# Reading the interface between a minibinder and an acyl dehydratase

The binder covers a patch of an acyl dehydratase from Pseudomonadota, formed by the target's N-terminal helix, the loop and strand that follow, and a helical segment farther along the chain. The binder has 83 residues and presents its second and third helices to this surface. All structures and binding effects here are computed, not measured.

Target sequence: MATLEEIYHTCLYWDELEVGTEFSTAGRTITEADVVGFAGLTADFNRAHVDEEFAQQGPFGKRIAHGLLVASISVGLATRSMVHQLIETTQIAVMENTIKFVKPTLIGDTIHVDISVIEKRETSNPKRGVTIFRRLTKNQKGETLIDSRVVYLMKTRSITECLS

Starting binder: GHFSPRLRDIIRRATRAIQAVLERNERDGKVKPIDVKLLKRLLRILQLLLEIDAAGEVTEKERAFADYWAERFLDWAHEVANQ

Structure prediction before any mutation:
Amino acid sequence: MATLEEIYHTCLYWDELEVGTEFSTAGRTITEADVVGFAGLTADFNRAHVDEEFAQQGPFGKRIAHGLLVASISVGLATRSMVHQLIETTQIAVMENTIKFVKPTLIGDTIHVDISVIEKRETSNPKRGVTIFRRLTKNQKGETLIDSRVVYLMKTRSITECLS
Amino acid sequence: GHFSPRLRDIIRRATRAIQAVLERNERDGKVKPIDVKLLKRLLRILQLLLEIDAAGEVTEKERAFADYWAERFLDWAHEVANQ
């Protein structure tokens, strides 16, 4: 007989994410509406993002998306991955997000995020562990646009719960 | 209790979508190991929910679980299928 306990233990704990685990997100096209909306939300109206005539004379030949807009969308894509949905209730905190902007994102680029677990650390509290993800935001050509390192504090699975 | 017809339909569709992905993967091996592991776990859970439904034993706990997760599992199966 299948058990109800299996239904209620679908989540992933720190113990279950091994270094080298790799997964990817869905794709998402960056649109002009995203850039205009982010400019309005943040008041970042730098001409590189909002003035096509200015941007055409610049180093990239066209308007570029705000780096933080693309990073924010990348976080959203990551949170919609099944792995991150299954840790939603076992994550305690995001402790650090280190973001490197590698290449500009152009309006019209379709991005996705390739995610790997690069490090795990025990803590002094055996009920908690640290998981470090690397997130590579890539465009439709496979070029890395953003390289980030994200540090999560997560619950560990109780040994008593595992043996019960 | 029983799931509503709408929720039952979503559970059935998620089950079929996951089965299709796992069957394709046995042929071509292109699904990432973590996704295979999770798809197999989720398939078992969905099949259990359908068994509970058939037995008339759905409680508020199963309904709440399925209300939150069933469509998410379906969407994810489609994402994996398109990778």
């Amino acid at each position: 007989m299948a058990t109800l306990e299996e239904i209620y233990h679908t989540c992933l704990y720190w113990d279950e994410l091994e270094v080298g685990t790799e997964f990817s997100t869905a794709g998402r096209t960056i649109t002009e509406a995203d850039v205009v909306g982010f400019a309005g939300l943040t008041a970042d109206f730098n001409r590189a993002h909002v003035d096509e005539e200015f941007a055409q004379q610049g180093p990239f030949g066209k308007r570029i998306a705000h780096g933080l807009l693309v990073a924010s969308i990348s976080v959203g894509l990551a949170t919609r991955s099944m792995v991150h949905q299954l840790i939603e209730t076992t994550q305690i905190a995001v402790m650090e997000n280190t973001i490197k902007f590698v290449k500009p994102t152009l309006i019209g680029d379709t991005i996705h995020v390739d995610i790997s677990v690069i490090e795990k650390r025990e803590t002094s509290n055996p009920k908690r562990g640290v998981t470090i993800f690397r997130r590579l935001t890539k465009n439709q050509k496979g070029e890395t646009l953003i390289d980030s390192r994200v540090v999560y504090l997560m619950k560990t699975r109780s040994i008593t719960e595992c043996l019960s | 209790g029983h799931f509503s017809p709408r929720l039952r339909d979503i559970i059935r569709r998620a089950t079929r979508a996951i089965q299709a992905v796992l069957e394709r993967n046995e042929r071509d091996g292109k699904v990432k190991p973590i996704d295979v592991k999770l798809l197999k776990r989720l398939l078992r859970i969905l099949q259990l929910l359908l068994e509970i439904d058939a037995a008339g034993e759905v409680t508020e706990k199963e309904r709440a679980f399925a209300d939150y997760w069933a469509e998410r599992f379906l969407d994810w199966a489609h994402e994996v299928a398109n990778q």

Each mutant is built on the current lead, initially the starting binder, and compared with it. Residues belong to the binder unless marked as the target's.

## 1. L38->Q + R41->Q + K61->R

L38 rests against target L12 and L86, and K61 against target Y8. R41 forms a salt bridge with target E16 and a hydrogen bond to the target T10 backbone. Predicted affinity drops sharply, so the lead stays. The mutant has no reliable placement. Glutamine offers neither leucine's nonpolar surface nor arginine's charge, so either loss could matter.

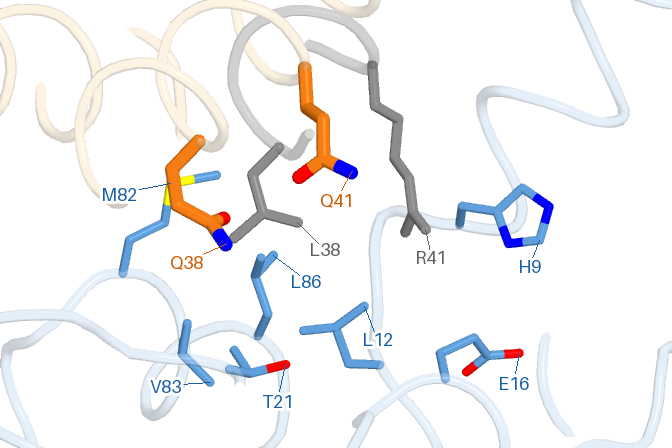
R41->Q and L38->Q near target L12, E16 and L86, with old side chains gray, new ones orange and target residues blue. Each close-up shows one of several predicted models, with close polar atoms joined by dashes; the text counts only contacts that most of the models share.

## 2. R41->Y + R72->Q + E79->Y

R41 pairs with target E16, R72 hydrogen-bonds to target Q85 near the like-charged target R80, and E79 touches target A26. Computationally, this mutant binds far less favorably than the current lead. Its position is again uncertain, and both mutants so far remove R41, which casts suspicion on the lost charge.

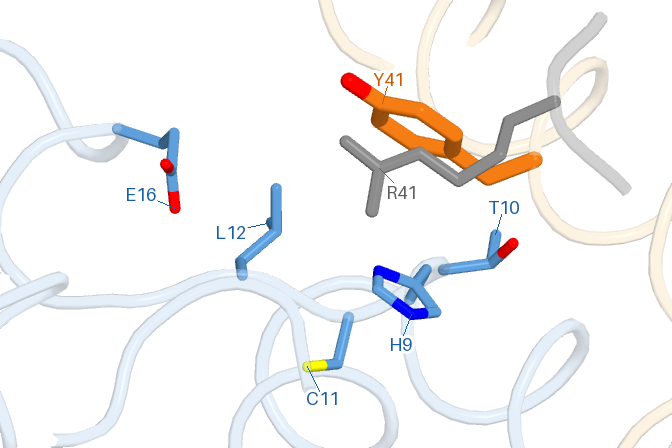
R41->Y near target T10, C11 and E16.

## 3. I52->Y + K61->R + E62->L

I52 only grazes target L4 and I7, K61 meets target Y8, and E62 lies against target L4. With these replacements, the binder is predicted to bind more tightly, and it becomes the lead. Y52 settles onto target L4 and I7, while R61 keeps target Y8. L62 contacts all three and adds a backbone hydrogen bond to target Y8. Better coverage of this nonpolar patch probably outweighs R72's lost hydrogen bond.

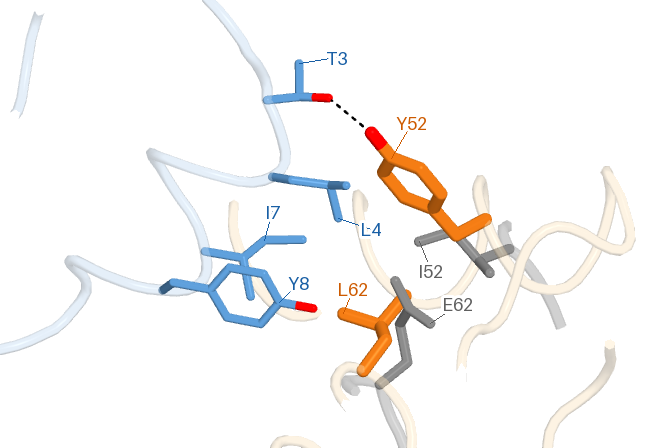
I52->Y and E62->L near target L4, I7 and Y8.

## 4. L38->F + L49->H + R61->Y

L38 sits among target L12, V83 and L86, L49 touches target I7, and R61 touches target Y8. Where these replacements are made, predicted affinity plunges, and the mutant is dropped. No dependable complex emerges. Phenylalanine may crowd leucine's site, or histidine may be too polar beside target I7.

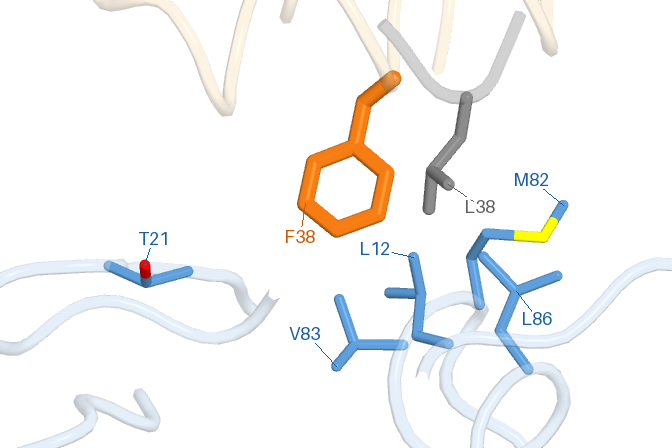
L38->F near target L12, V83 and L86.

## 5. L38->F + L62->N + R72->Y

L38 occupies the same site, L62 spans target L4, I7 and Y8, and R72 brushes target M82 and Q85. The prediction marks this set as strongly affinity-reducing, leaving the lead unchanged. The placement is unreliable, as in the previous mutant with F38, although swapping L62 for polar asparagine could also be responsible.

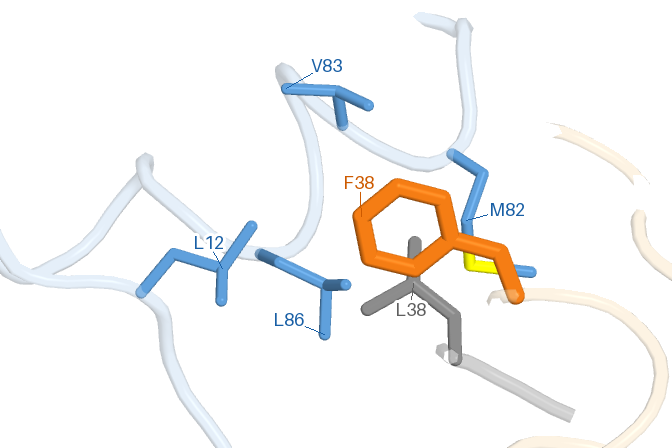
L38->F near target L12, M82 and L86.

## 6. R44->Y + E79->I

R44 forms a salt bridge with target E6, while E79 just reaches target A26. Should the binder carry this pair, its affinity is expected to fall, so neither is kept. I79 rests on target A26, but Y44 finds no lasting partner, and L42 loses target M82. Several neighboring contacts shift too, so the salt bridge cannot be singled out.

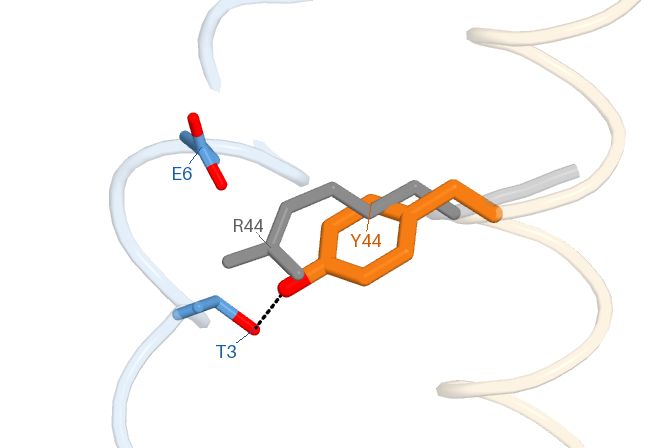
R44->Y near target T3 and E6.

## 7. L42->F + R44->E + W76->F

L42 and W76 both touch target M82, and R44 pairs with target E6. Predicted affinity goes up, and all three replacements enter the lead. F42 bridges target M82 and L86, F76 keeps target M82, and R72 regains its hydrogen bond to target Q85. E44 merely skims target A2, so the salt bridge at 44 appears dispensable here. The wider nonpolar contact at 42 is a plausible source of the gain.

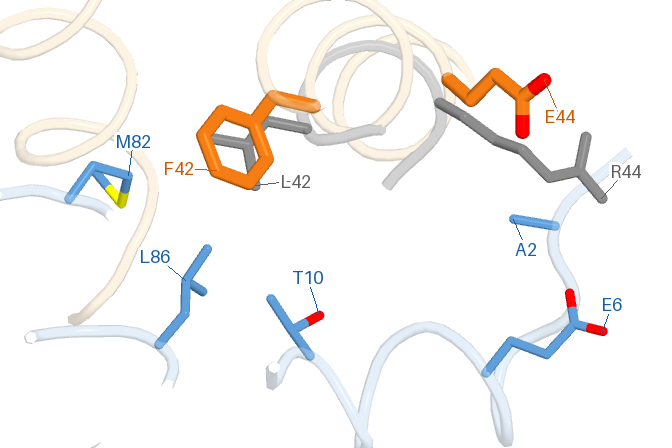
L42->F and R44->E near target E6, M82 and L86.

## 8. K32->N + F42->W + R61->K

K32, in a loop, lies against target E22 and F23. F42 covers target M82 and L86, and R61 meets target Y8. In the computation, this mutant compares very poorly with the current lead and is set aside. It has no trustworthy pose. Lysine at 61 already served in the starting complex, so the bulky tryptophan or the shortened loop residue seems likelier to be responsible.

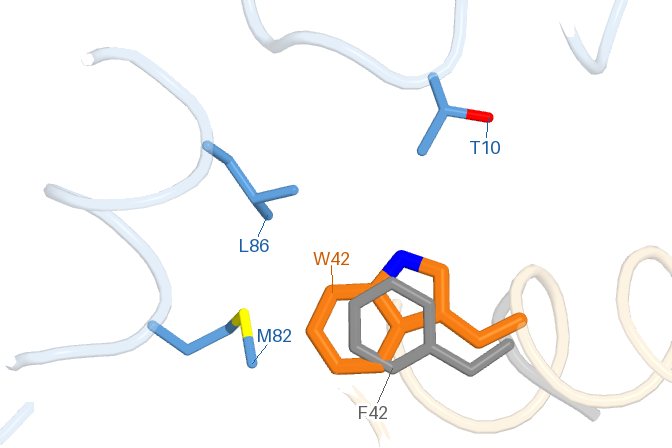
F42->W near target T10, M82 and L86.

## 9. D35->M + I45->M + Y52->E

D35 grazes target F23, I45 touches target I7, and Y52 covers target L4. Once these changes are made, modelled binding is much looser, and the lead stands. M35 engages target F23 and M45 reaches target I7 and T10, but E52 holds no stable contact, and L62 and F65 lose target Y8. The methionine contacts apparently cannot offset a weaker grip on the target's first helix.

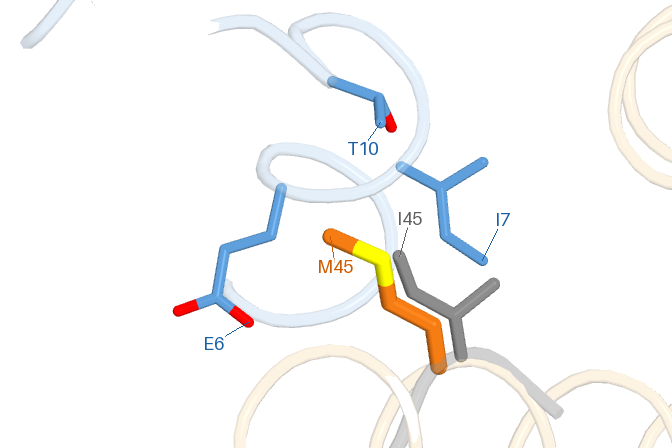
I45->M near target E6, I7 and T10.

## 10. F42->W + Y52->T + L62->E

F42 rests on target M82 and L86, Y52 on target L4, and L62 on target L4 and Y8. Here predicted affinity slides a long way, and nothing is carried forward. W42 keeps both partners, so tryptophan can fit in this pose. However, T52 loses steady contact and E62 retains only target Y8. Uncovering target L4 from both sides is a likely cost.

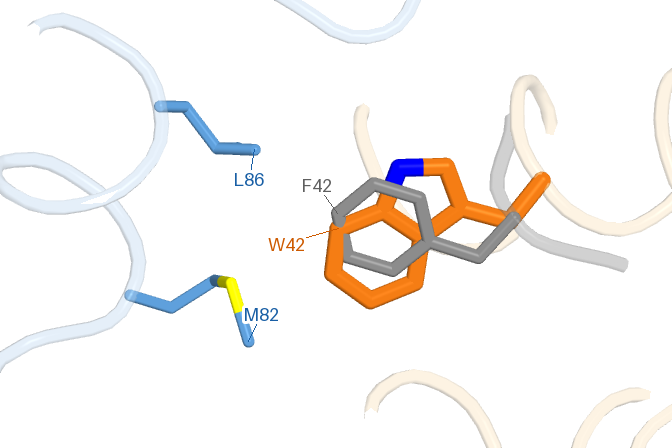
F42->W near target M82 and L86.

## 11. L38->Y + R41->V + R72->H

L38 contacts target L12, M82 and L86. R41 now hydrogen-bonds to the target C11 backbone while pairing with target E16, and R72 bonds to target Q85. This combination is predicted to reduce affinity severely and is discarded. No convincing pose remains. As in mutant 1, positions 38 and 41 change together, suggesting that at least one anchors the binder.

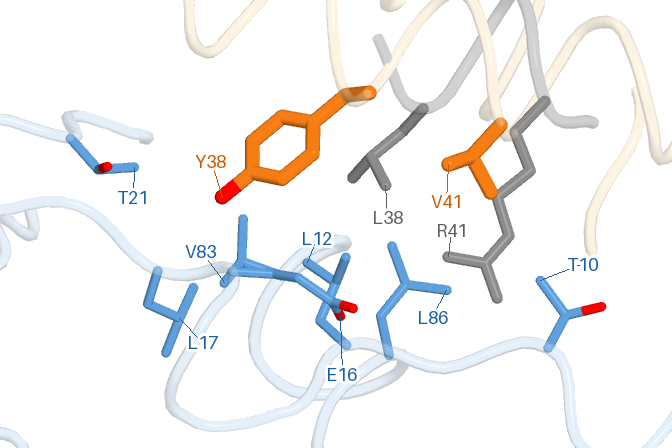
L38->Y and R41->V near target L12, E16 and L86.

## 12. L48->I + Y52->L + F73->M

L48 touches target T3 and I7, Y52 covers target L4, and F73 skims target M82. If the binder carries these replacements, its predicted affinity falls, so the lead holds. I48 meets target A2 and I7, but L52 only brushes target L4 and M73 has no steady partner. Nonpolar character alone seems insufficient at 52, where tyrosine offers more reach.

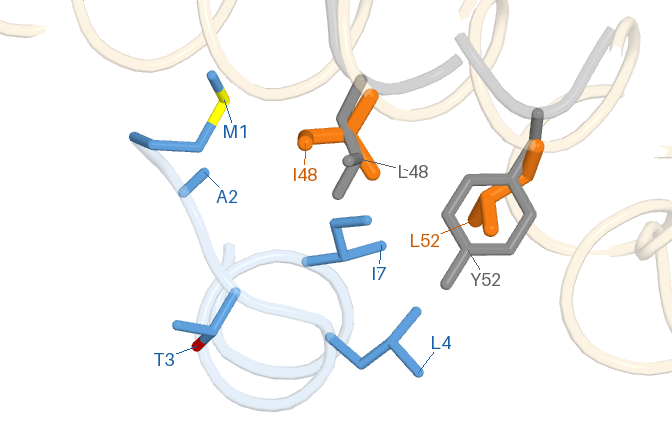
L48->I and Y52->L near target A2, L4 and I7.

## 13. I34->R + L62->I + R72->K

I34 lies on target T21, L62 contacts target L4 and Y8, and R72 hydrogen-bonds to target Q85. The predicted affinity is sharply down, and the lead is retained. The binder's placement becomes uncertain. Arginine brings charge and bulk to a small packing contact, and isoleucine branches closer to the backbone than leucine, but the cause is unresolved.

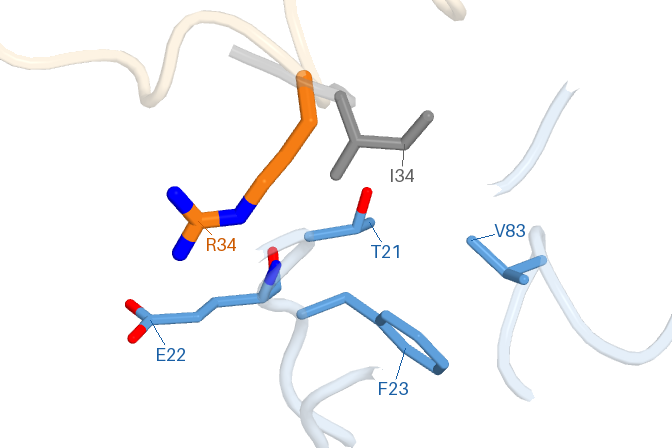
I34->R near target T21, E22 and F23, with the mutant overlaid on the current lead's pose.

## 14. L48->G + F65->H

L48 rests on target T3 and I7, and F65 on target I7, Y8 and T10. Computationally, this mutant binds more favorably than the current lead and replaces it. H65 still lies against target I7 and Y8 and adds a hydrogen bond to the target I7 backbone, which may explain the gain. G48 makes little contact, but L49 now meets target I7, E51 reaches target M1, and K37 bonds to the target E16 backbone. Removing the side chain at 48 may let the binder reseat.

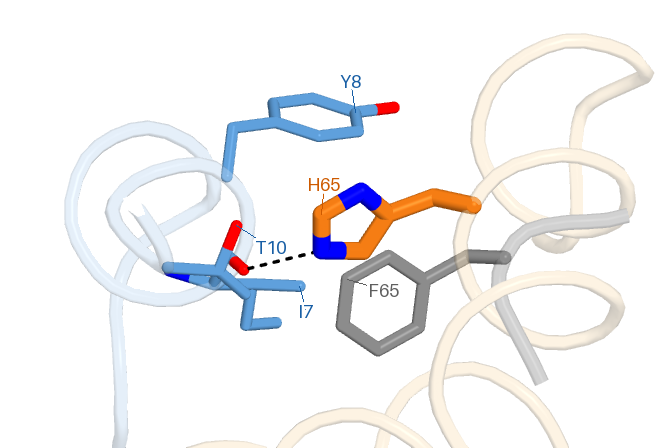
F65->H near target I7, Y8 and T10.

## 15. R41->L + R61->Y + L62->P

R41 holds target E16 and the target C11 backbone, R61 touches target Y8, and L62 touches target L4 and Y8. With this set in place, the binder is expected to bind far more loosely, so it is not adopted. Y61 keeps target Y8, but L41 has no stable contact. P62 keeps only target L4 and loses the backbone hydrogen bond. Proline, lacking an amide hydrogen, may also distort the helix.

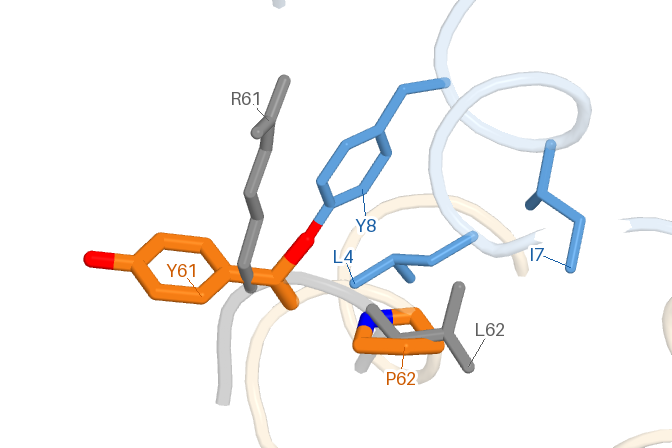
L62->P and R61->Y near target L4, I7 and Y8.

## 16. F42->Y + L49->M + R61->H

F42 bridges target M82 and L86, L49 meets target I7, and R61 meets target Y8. Where these three are introduced, computed affinity slips, and the lead stays. M49 and H61 keep their partners, although L62 loses its packing against target Y8. Y42 hydrogen-bonds to the target T10 backbone but gives up target M82. That new bond may not repay the lost nonpolar contact.

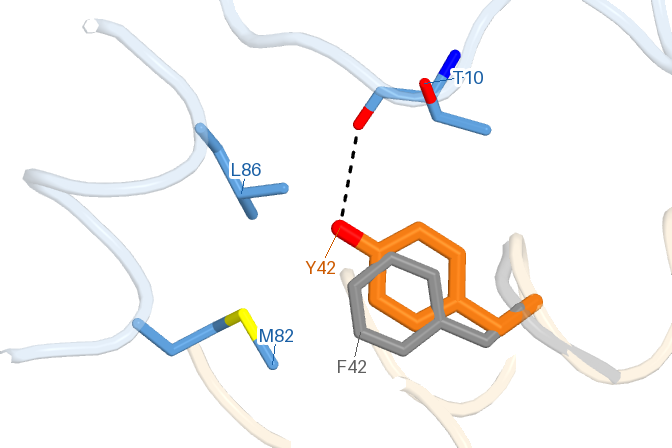
F42->Y near target T10, M82 and L86.

## 17. R61->W + H65->S + R72->M

R61 touches target Y8, H65 both packs against and hydrogen-bonds to target I7, and R72 grazes target M82 and Q85. The computed effect is a large loss of affinity, and the mutant is left behind. W61 and M72 contact target Y8 and M82, respectively, but S65 loses steady contact and L62 releases target Y8. Serine is probably too short to do histidine's job.

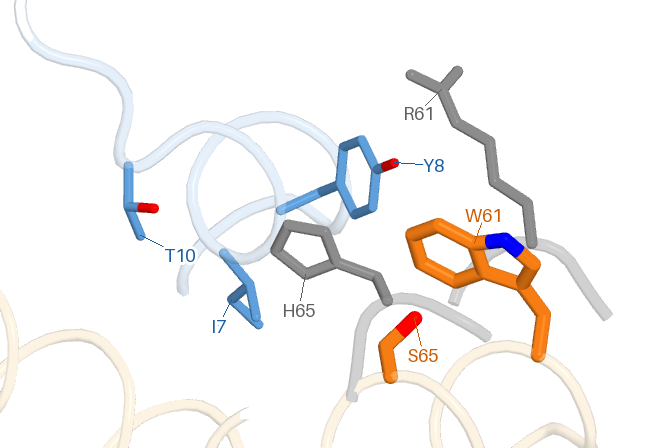
R61->W and H65->S near target I7, Y8 and T10.

## 18. E51->F + L62->F + F76->Y

E51 touches target M1, L62 touches target L4 and Y8, and F76 touches target M82. With all three replaced, predicted affinity holds about steady, and the lead is unchanged. F51 and Y76 keep their partners. F62 covers target L4 and I7 and preserves the backbone hydrogen bond to target Y8. Retaining these interactions may be why the rings are tolerated.

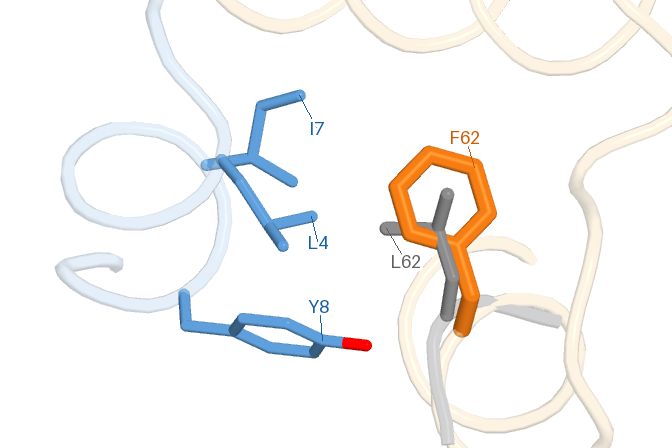
L62->F near target L4, I7 and Y8.

## What this target wants from a binder

The best design is mutant 14, which carries L42->F + R44->E + L48->G + I52->Y + K61->R + E62->L + F65->H + W76->F. It is predicted to bind far better than the starting binder, with a confidently modelled interface.

Final binder: GHFSPRLRDIIRRATRAIQAVLERNERDGKVKPIDVKLLKRFLEILQGLLEYDAAGEVTERLRAHADYWAERFLDFAHEVANQ

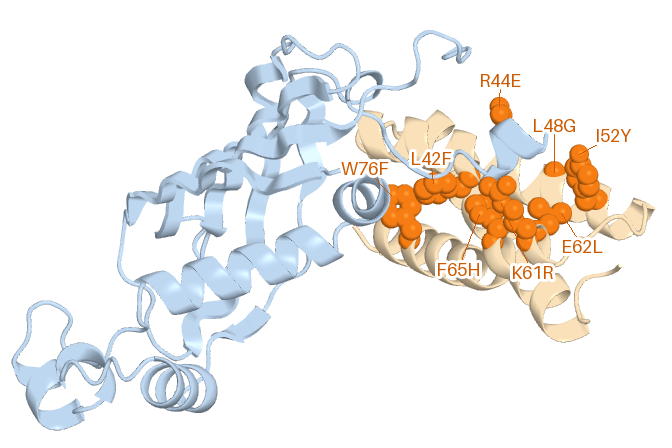
The final complex, with the target pale blue, the binder pale orange and side chains that differ from the start as orange spheres.

The predictions favor nonpolar coverage of two target patches, although no replacement is tested alone. Target L4, I7 and Y8 suit tyrosine at 52, leucine or phenylalanine at 62, and a histidine at 65 that both packs and hydrogen-bonds, supported by I45, L49 and R61. Target L12, M82 and L86 suit leucine at 38 and phenylalanine at 42, supported by W69 and F76. Beside these patches, the predictions favor arginine at 41, paired with target E16.

They disfavor replacing L38 or R41, shrinking 52 or 65, enlarging F42, and putting a polar residue, isoleucine or proline at 62. Every mutant replacing R72 also fares much worse, but each includes other suspect changes, and R72's own contacts explain little. Positions 44, 48, 51 and 76 appear more forgiving.